Side-chain edits in a minibinder against thiamine-phosphate synthase

The target is thiamine-phosphate synthase from Staphylococcus aureus.

Target sequence: MFNQSYLNVYFICGTSDVPSHRTIHEVLEAALKAGITLFQFREKGESALKGNDKLVLAKELQHLCHQYDVPFIVNDDVSLAKEINADGIHVGQDDAKVKEIAQYFTDKIIGLSISDLDEYAKSDLTHVDYIGVGPIYPTPSKHDAHIPVGPEMIATFKEMNPQLPIVAIGGINTNNVAPIVEAGANGISVISAISKSENIEKTVNRFKDFFNN

Starting minibinder: DAEYIRRAVEVAESNVRLVGQVIEQFRAQIRAERSGATKRDLEQRLERLEKLHERHKARAARLRREQREAERRAQ

Co-folded model of the target and the binder:
Amino acid sequence: MFNQSYLNVYFICGTSDVPSHRTIHEVLEAALKAGITLFQFREKGESALKGNDKLVLAKELQHLCHQYDVPFIVNDDVSLAKEINADGIHVGQDDAKVKEIAQYFTDKIIGLSISDLDEYAKSDLTHVDYIGVGPIYPTPSKHDAHIPVGPEMIATFKEMNPQLPIVAIGGINTNNVAPIVEAGANGISVISAISKSENIEKTVNRFKDFFNN
Amino acid sequence: DAEYIRRAVEVAESNVRLVGQVIEQFRAQIRAERSGATKRDLEQRLERLEKLHERHKARAARLRREQREAERRAQ
């Protein structure tokens, strides 16, 4: 059975998400020491590592996560996840991918992004351990971005399926978590709120406080 | 930003319609349900869904107003 407490403080990061004066290794280790509960390697964008460079980095970050007993999730890249024997994978809207993924990842964590009720209705959730719902709040970078759905969408999905674990994503910082918790989310996921934080330990501890007790 | 607001209105209005369909599905389930405990659970969730439906409607109405304001500014 999937441990939904893994979703409490779900850090998502790739190389382009960290400040220029830090490495992703430094940022991730600080976040792990501070007590994040799950990590997703999301390597996207024009400057994204590819091929062997991406593979080597993924292995190094997975090793770091495992030193702190934190599961390592790969975003989208099924081949990479298989190659490194990742703890799980997170994918966007593609039901064909989920069915195929379930065949290859029988004991692994599978997450799926769902942004609205139409996507929910179209999705086969049989093999999905959790959904990511968002963006909840507006984000600074929104060229062709999905429309923010608000915490109400989390509450709506929870009434439709109380047992389905939900992690919130999009525009989340330490000042706007309370409505997400009140809506019934099992956790929050963030990129820049942690990766660009001036004090990663304090930021992670603030997020953890919303889900302890 | 006129395009962003238009898309936001479309999504919000679609969500209003779809929550309405979920509500009708709950009502049908309640009518068919024989277990008193399960029926009470569904009724409590339906009540919360009806309140959420009003919040989805309020969001759609707000976005529709913003769309009209953006159209007036473009004239």

Every structure and effect described here comes from a computer model's assessment of the interface, not from measurement.

The first candidate swaps in L18I, which is predicted to leave binding about as strong as before. In the binder's first helix, Leu18 rests against the target's Leu117 and Asp118, and isoleucine, a hydrophobic residue of the same size, does likewise. The starting sequence remains the working design, the one on which the next edit is made.

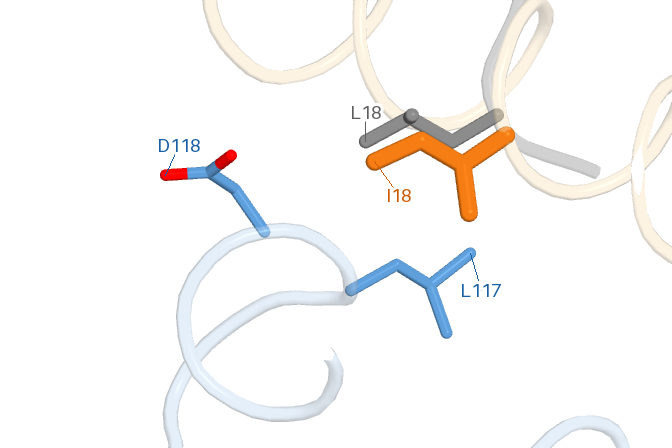
L18I is shown with the old side chain in gray, the new one in orange and the target's Leu117 and Asp118 in blue. These views use one predicted model apiece and draw its polar contacts as dashes; only those that persist from model to model count as bonds in the text.

Our model suggests that A8I hinders recognition of the target. The binder's Ala8, in the first helix, sits against the target's Ile147, whereas isoleucine only grazes Pro138, Ile147 and Pro148 of the target. The binder's Tyr4 also moves from Ile147 to Pro138, so the extra bulk probably shifts how the helix sits. Alanine stays.

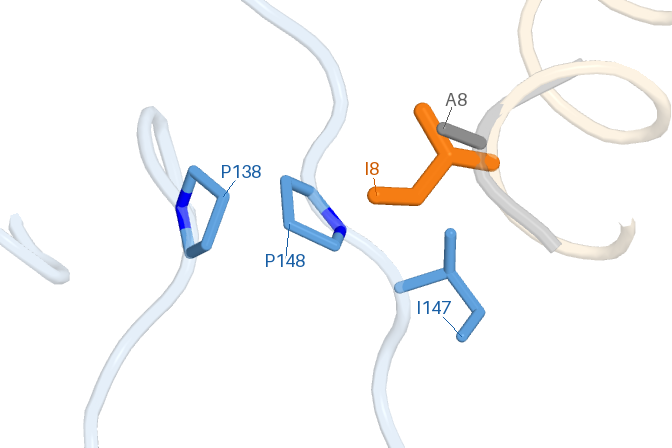
A8I is shown near the target's Pro138, Ile147 and Pro148, with the old binder overlaid on the new pose.

With R59V, the binder is expected to bind less avidly. Its Arg59 reaches from the second helix to form a hydrogen bond with the backbone of the target's Pro148. Valine is short, has no side-chain donor and merely brushes the target's Glu152. The lost bond plausibly explains the decline, and the edit is dropped.

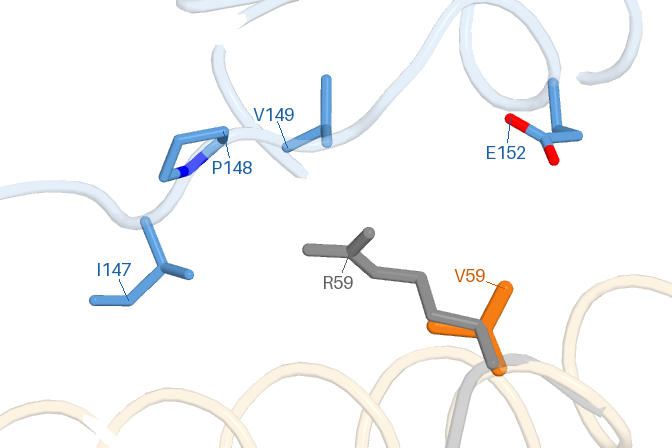
R59V is shown with the target's Ile147, Pro148, Val149 and Glu152.

H56Q is predicted to be a large setback. The binder's His56, in the second helix, hydrogen-bonds to the target's Thr156. Glutamine is also polar, yet it misses that partner and has only faint contact with the target's Glu152. A rigid ring may hold its polar atoms in place better than a flexible amide does. Histidine is retained.

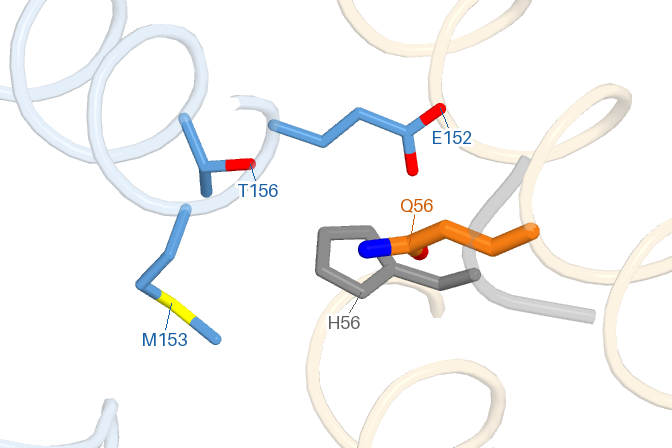
H56Q appears beside the target's Glu152, Met153 and Thr156.

Swapping in T38E leaves modelled binding essentially unchanged. At this position in the binder's second helix, neither threonine nor glutamate makes lasting contact with the target, so the added charge has no evident partner. The working design keeps Thr38.

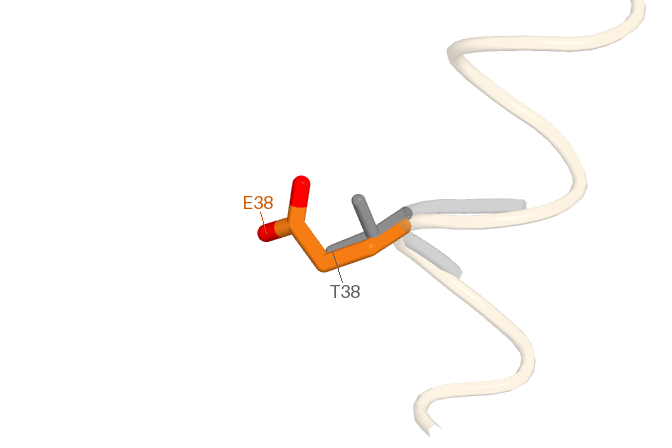
T38E is shown with no target residue close enough to draw.

The model suggests that R45M severely hinders recognition. In the binder's second helix, Arg45 lies against the target's Glu159 and Pro162 and hydrogen-bonds to the Glu159 backbone. Methionine is fairly long but has neither the charge nor the donor groups, and with it the model cannot place the binder reliably. Arginine seems to act as an anchor, and it stays.

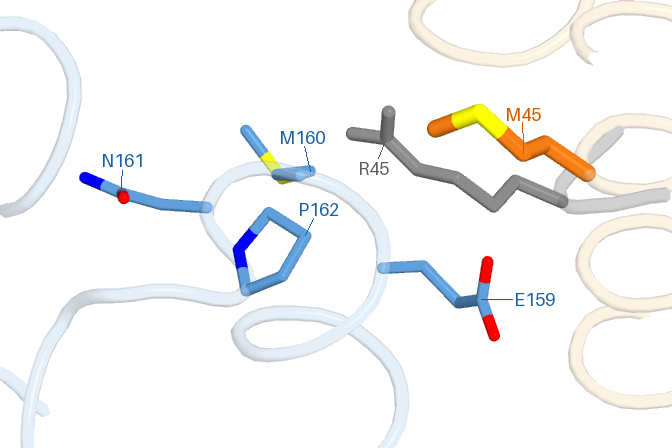
R45M is shown with the target's Glu159, Met160, Asn161 and Pro162.

With V19A, the binder is predicted to bind more avidly. Its Val19, in the first helix, presses on the target's Leu117, which alanine scarcely reaches. Meanwhile the binder's Asn15 gains a hydrogen bond to the backbone of Leu117, and its Arg45 gains one to the backbone of the target's Met160. A smaller side chain may let the surfaces settle together, so giving up a contact can pay. V19A enters the working design.

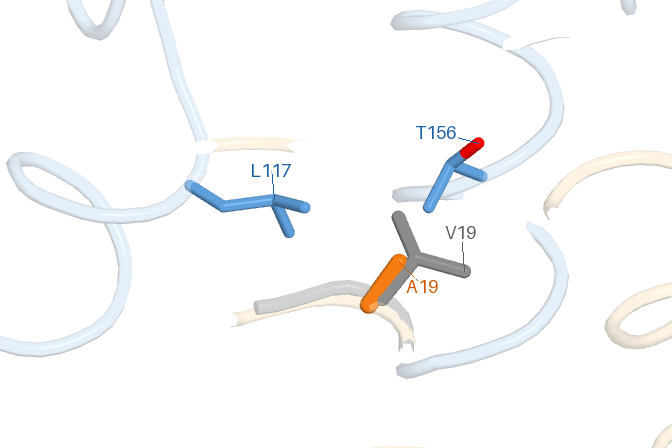
V19A appears beside the target's Leu117 and Thr156.

V22I is likely a wash, according to the prediction. The binder's Val22, in the first helix, touches the target's Met160, and the larger isoleucine also reaches the target's Leu117. Contacts lost elsewhere, including that of the binder's His56 with the target's Met153, may offset the gain. Valine stays.

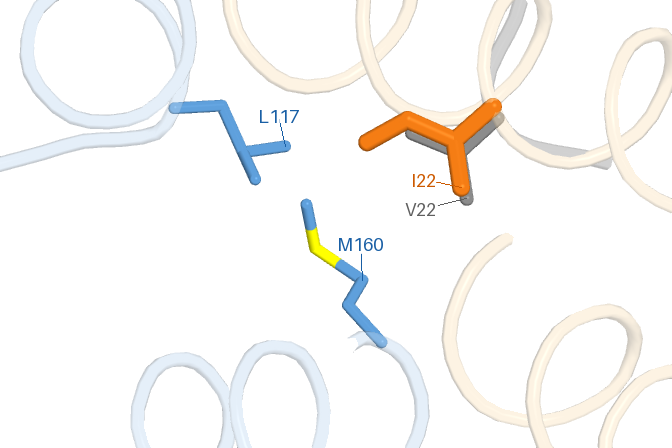
V22I is shown with the target's Leu117 and Met160.

Swapping in R59K is predicted to make a slightly stronger binder. Lysine keeps arginine's hydrogen bond to the backbone of the target's Pro148, which valine could not make. This supports the idea that the position needs a long side chain with a donor at its tip, although the contacts do not explain lysine's small edge. R59K joins V19A in the working design.

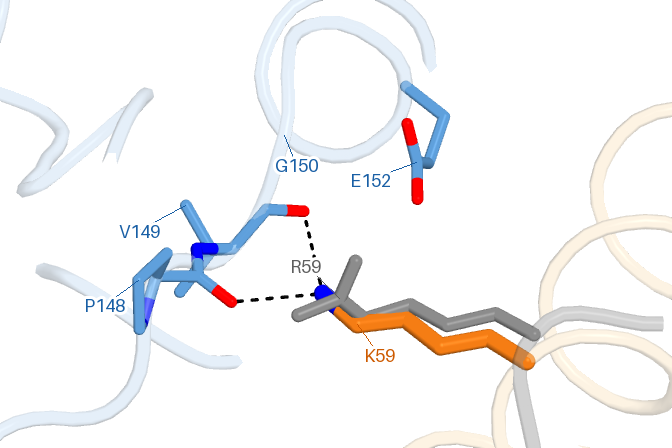
R59K is shown near the target's Pro148, Val149, Gly150 and Glu152.

Our model suggests that R45N greatly impairs recognition. In the working design, Arg45 hydrogen-bonds to the target's backbone at Glu159 and Met160 and leans on its Glu159 and Pro162. Asparagine can donate hydrogen bonds but hardly reaches Glu159. Taken with the methionine result, this implies that the position needs both length and a donor, perhaps with a positive charge. The edit is set aside.

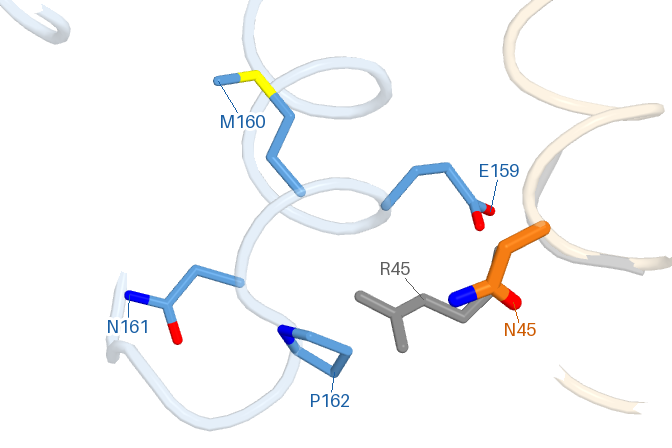
R45N appears with the target's Glu159, Met160, Asn161 and Pro162.

With H56Y, the binder is expected to hold the target less tightly. Its His56 touches the target's Met153 and hydrogen-bonds to Thr156. Tyrosine keeps the Thr156 bond but trades Met153 for the target's Glu152, touching it and bonding to its backbone. The binder's Asn15 loses its bond to the target's Leu117, and its Arg55 loses a salt bridge to Glu152. The larger ring may unsettle the wider interface, and histidine stays.

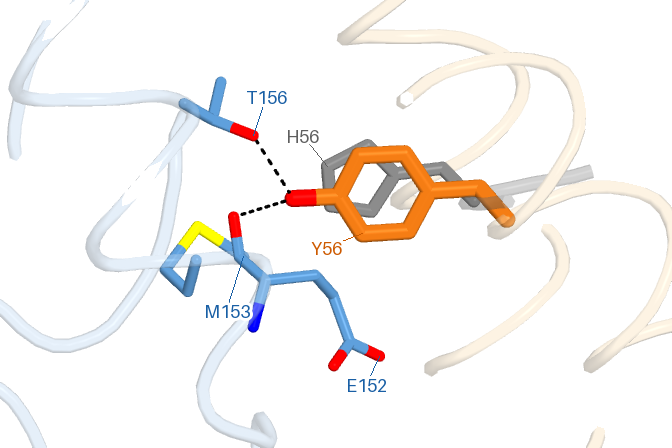
H56Y is shown beside the target's Glu152, Met153 and Thr156.

Y4A is computed to make little difference. Near the start of the binder's first helix, Tyr4 rests on the target's Ile147, while alanine meets the neighbouring His146. The binder's Leu63 takes up contact with Ile147 and its Arg7 forms a salt bridge with the target's Asp144, which may make up for the missing ring. The working design keeps tyrosine.

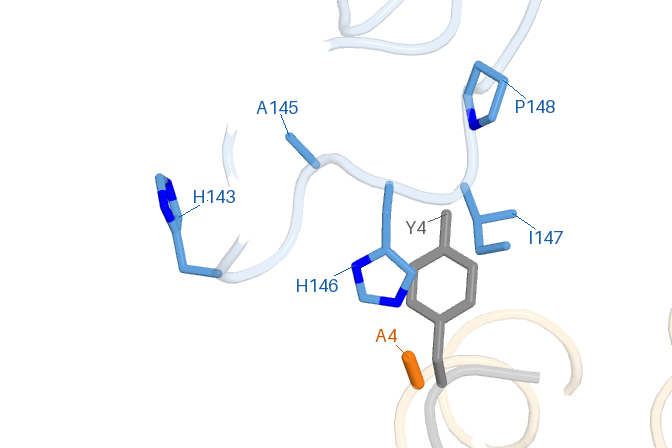
Y4A is shown with the target's His143, Ala145, His146, Ile147 and Pro148.

Swapping in V11Q slightly strengthens predicted binding. The binder's Val11, in the first helix, lies against the target's Asp116. Glutamine preserves that contact and adds a hydrogen bond, as an amide readily does with an aspartate. The binder's Arg7 also gains a bond to the backbone of the target's Ala145. Either bond could contribute, though neither is shown to be the cause. V11Q is carried forward with V19A and R59K.

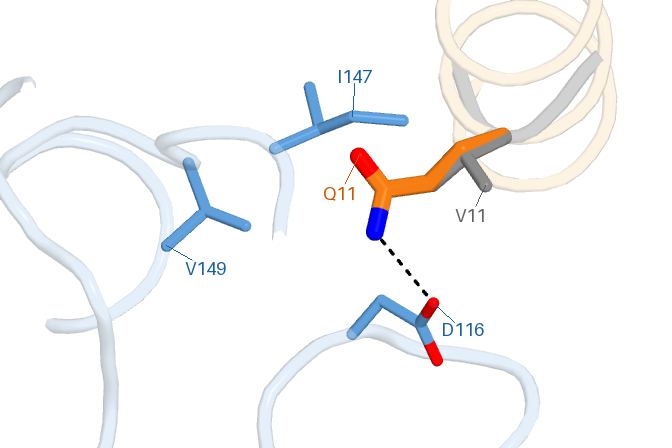
V11Q appears near the target's Asp116, Ile147 and Val149.

The model suggests that R55F has little effect on recognition. In the binder's second helix, Arg55 forms a salt bridge with the target's Glu152, while phenylalanine simply lies against that residue. The charge pair appears dispensable, although new contacts, such as a bond from the binder's Lys59 to the backbone of the target's Val149, may compensate. Arginine is retained.

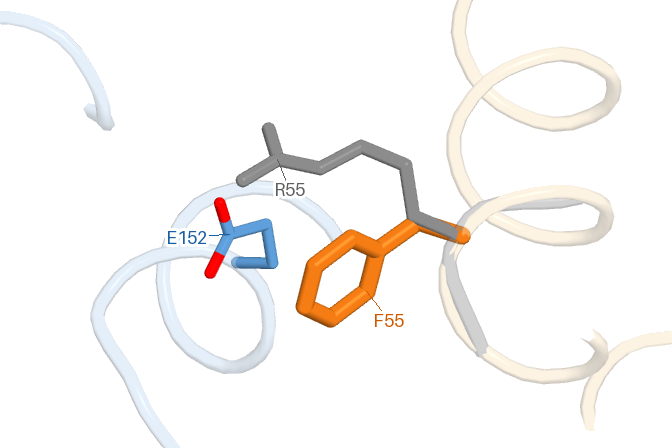
R55F is shown beside the target's Glu152.

With Q11I, the binder is predicted to bind much as before. Isoleucine stays against the target's Asp116 but gives up glutamine's hydrogen bond, and the binder's Arg7 loses its bond to the target's Ala145. The bonds that arrived with V11Q therefore seem optional, and a side chain somewhat larger than valine may matter as much. Gln11 remains in the working design.

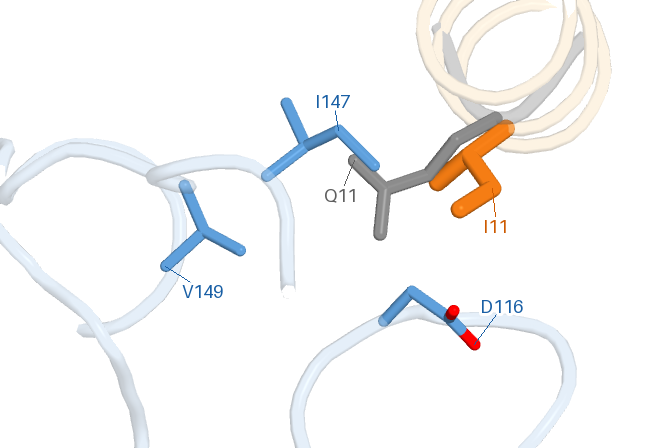
Q11I is shown with the target's Asp116, Ile147 and Val149.

S35D is expected to be neutral. The binder's Ser35 lies in a loop and has no persistent contact with the target, and neither does aspartate. As with T38E, a negative charge away from the interface seems to matter little, and the edit is not kept.

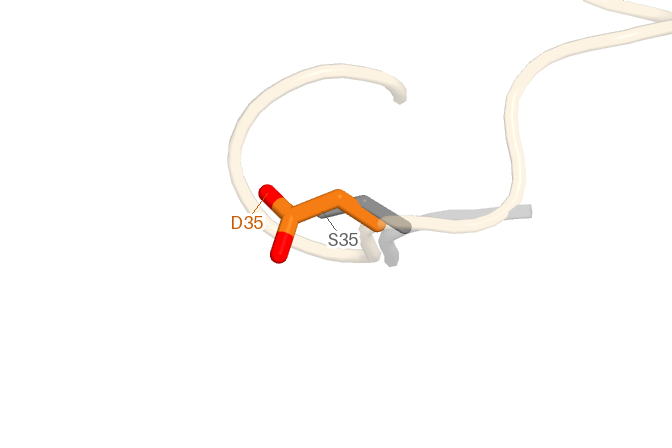
S35D is shown with no target residue near enough to appear.

Swapping in A19W is predicted to leave a far weaker binder. Alanine only skims the target's Leu117, whereas tryptophan presses on both Leu117 and Thr156. However, the binder's Gln11 moves from the target's Asp116 to its Ile147, and the binder's Ala8 loses contact with Ile147. Alanine outranks both valine and tryptophan here, which suggests that bulk pushes the first helix out of position. Alanine stays.

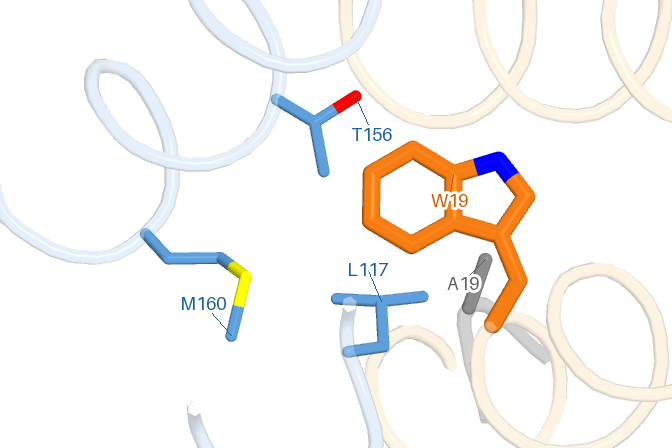
A19W appears with the target's Leu117, Thr156 and Met160.

Our model suggests that R55H leaves recognition about the same. Histidine loses arginine's salt bridge with the target's Glu152 and finds no stable partner, while the binder's Lys59 again gains a bond to the backbone of the target's Val149. Like R55F, this implies that the salt bridge adds little on balance. The working design is unchanged.

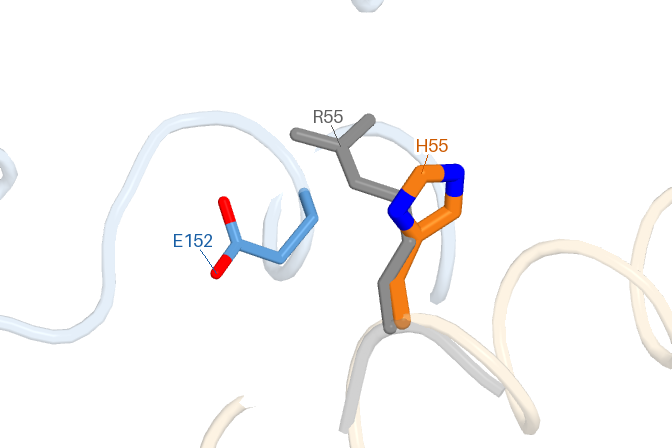
R55H is shown near the target's Glu152.

The best design overall carries V11Q, V19A and R59K. It is predicted to bind far better than the starting minibinder, and its interface is modelled with confidence.

Final sequence: DAEYIRRAVEQAESNVRLAGQVIEQFRAQIRAERSGATKRDLEQRLERLEKLHERHKAKAARLRREQREAERRAQ

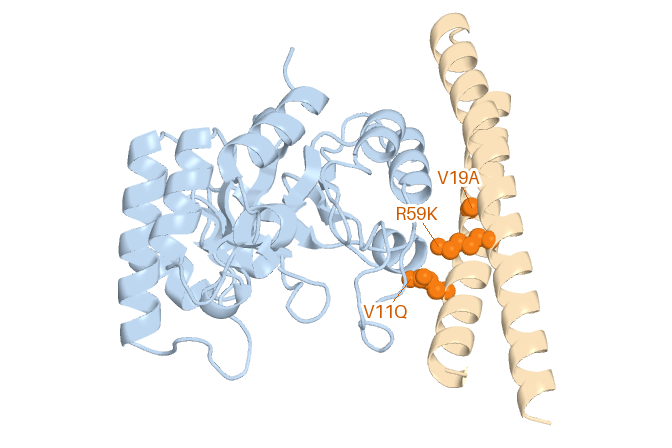
The whole final complex is shown with the target in pale blue, the binder in pale orange and the side chains from V11Q, V19A and R59K as orange spheres.

The predictions favor a binder whose second helix delivers well-placed hydrogen bonds. Position 45 does best with arginine, which reaches the target's backbone around Glu159. Position 56 does best with histidine, against the target's Met153 and Thr156. Position 59 calls for a long, positively charged donor to the backbone of the target's Pro148, with lysine slightly ahead of arginine. Between these, the binder's Arg48, Leu49 and Leu52 cover the target helix from Glu152 to Glu159, although no candidate tests their importance.

On the binder's first helix, the predictions favor alanine at position 8, facing the target's Ile147, and at position 19, facing its Leu117. Glutamine or isoleucine suits position 11 beside the target's Asp116, and medium-sized hydrophobic side chains serve at positions 18 and 22. Binder positions 4, 35, 38 and 55 tolerate the edits tried but gain nothing from them. The changes to avoid, by these predictions, are added bulk at positions 8 and 19, a short nonpolar residue at 59, and replacement of the binder's Arg45 or His56, even by another side chain that can form hydrogen bonds.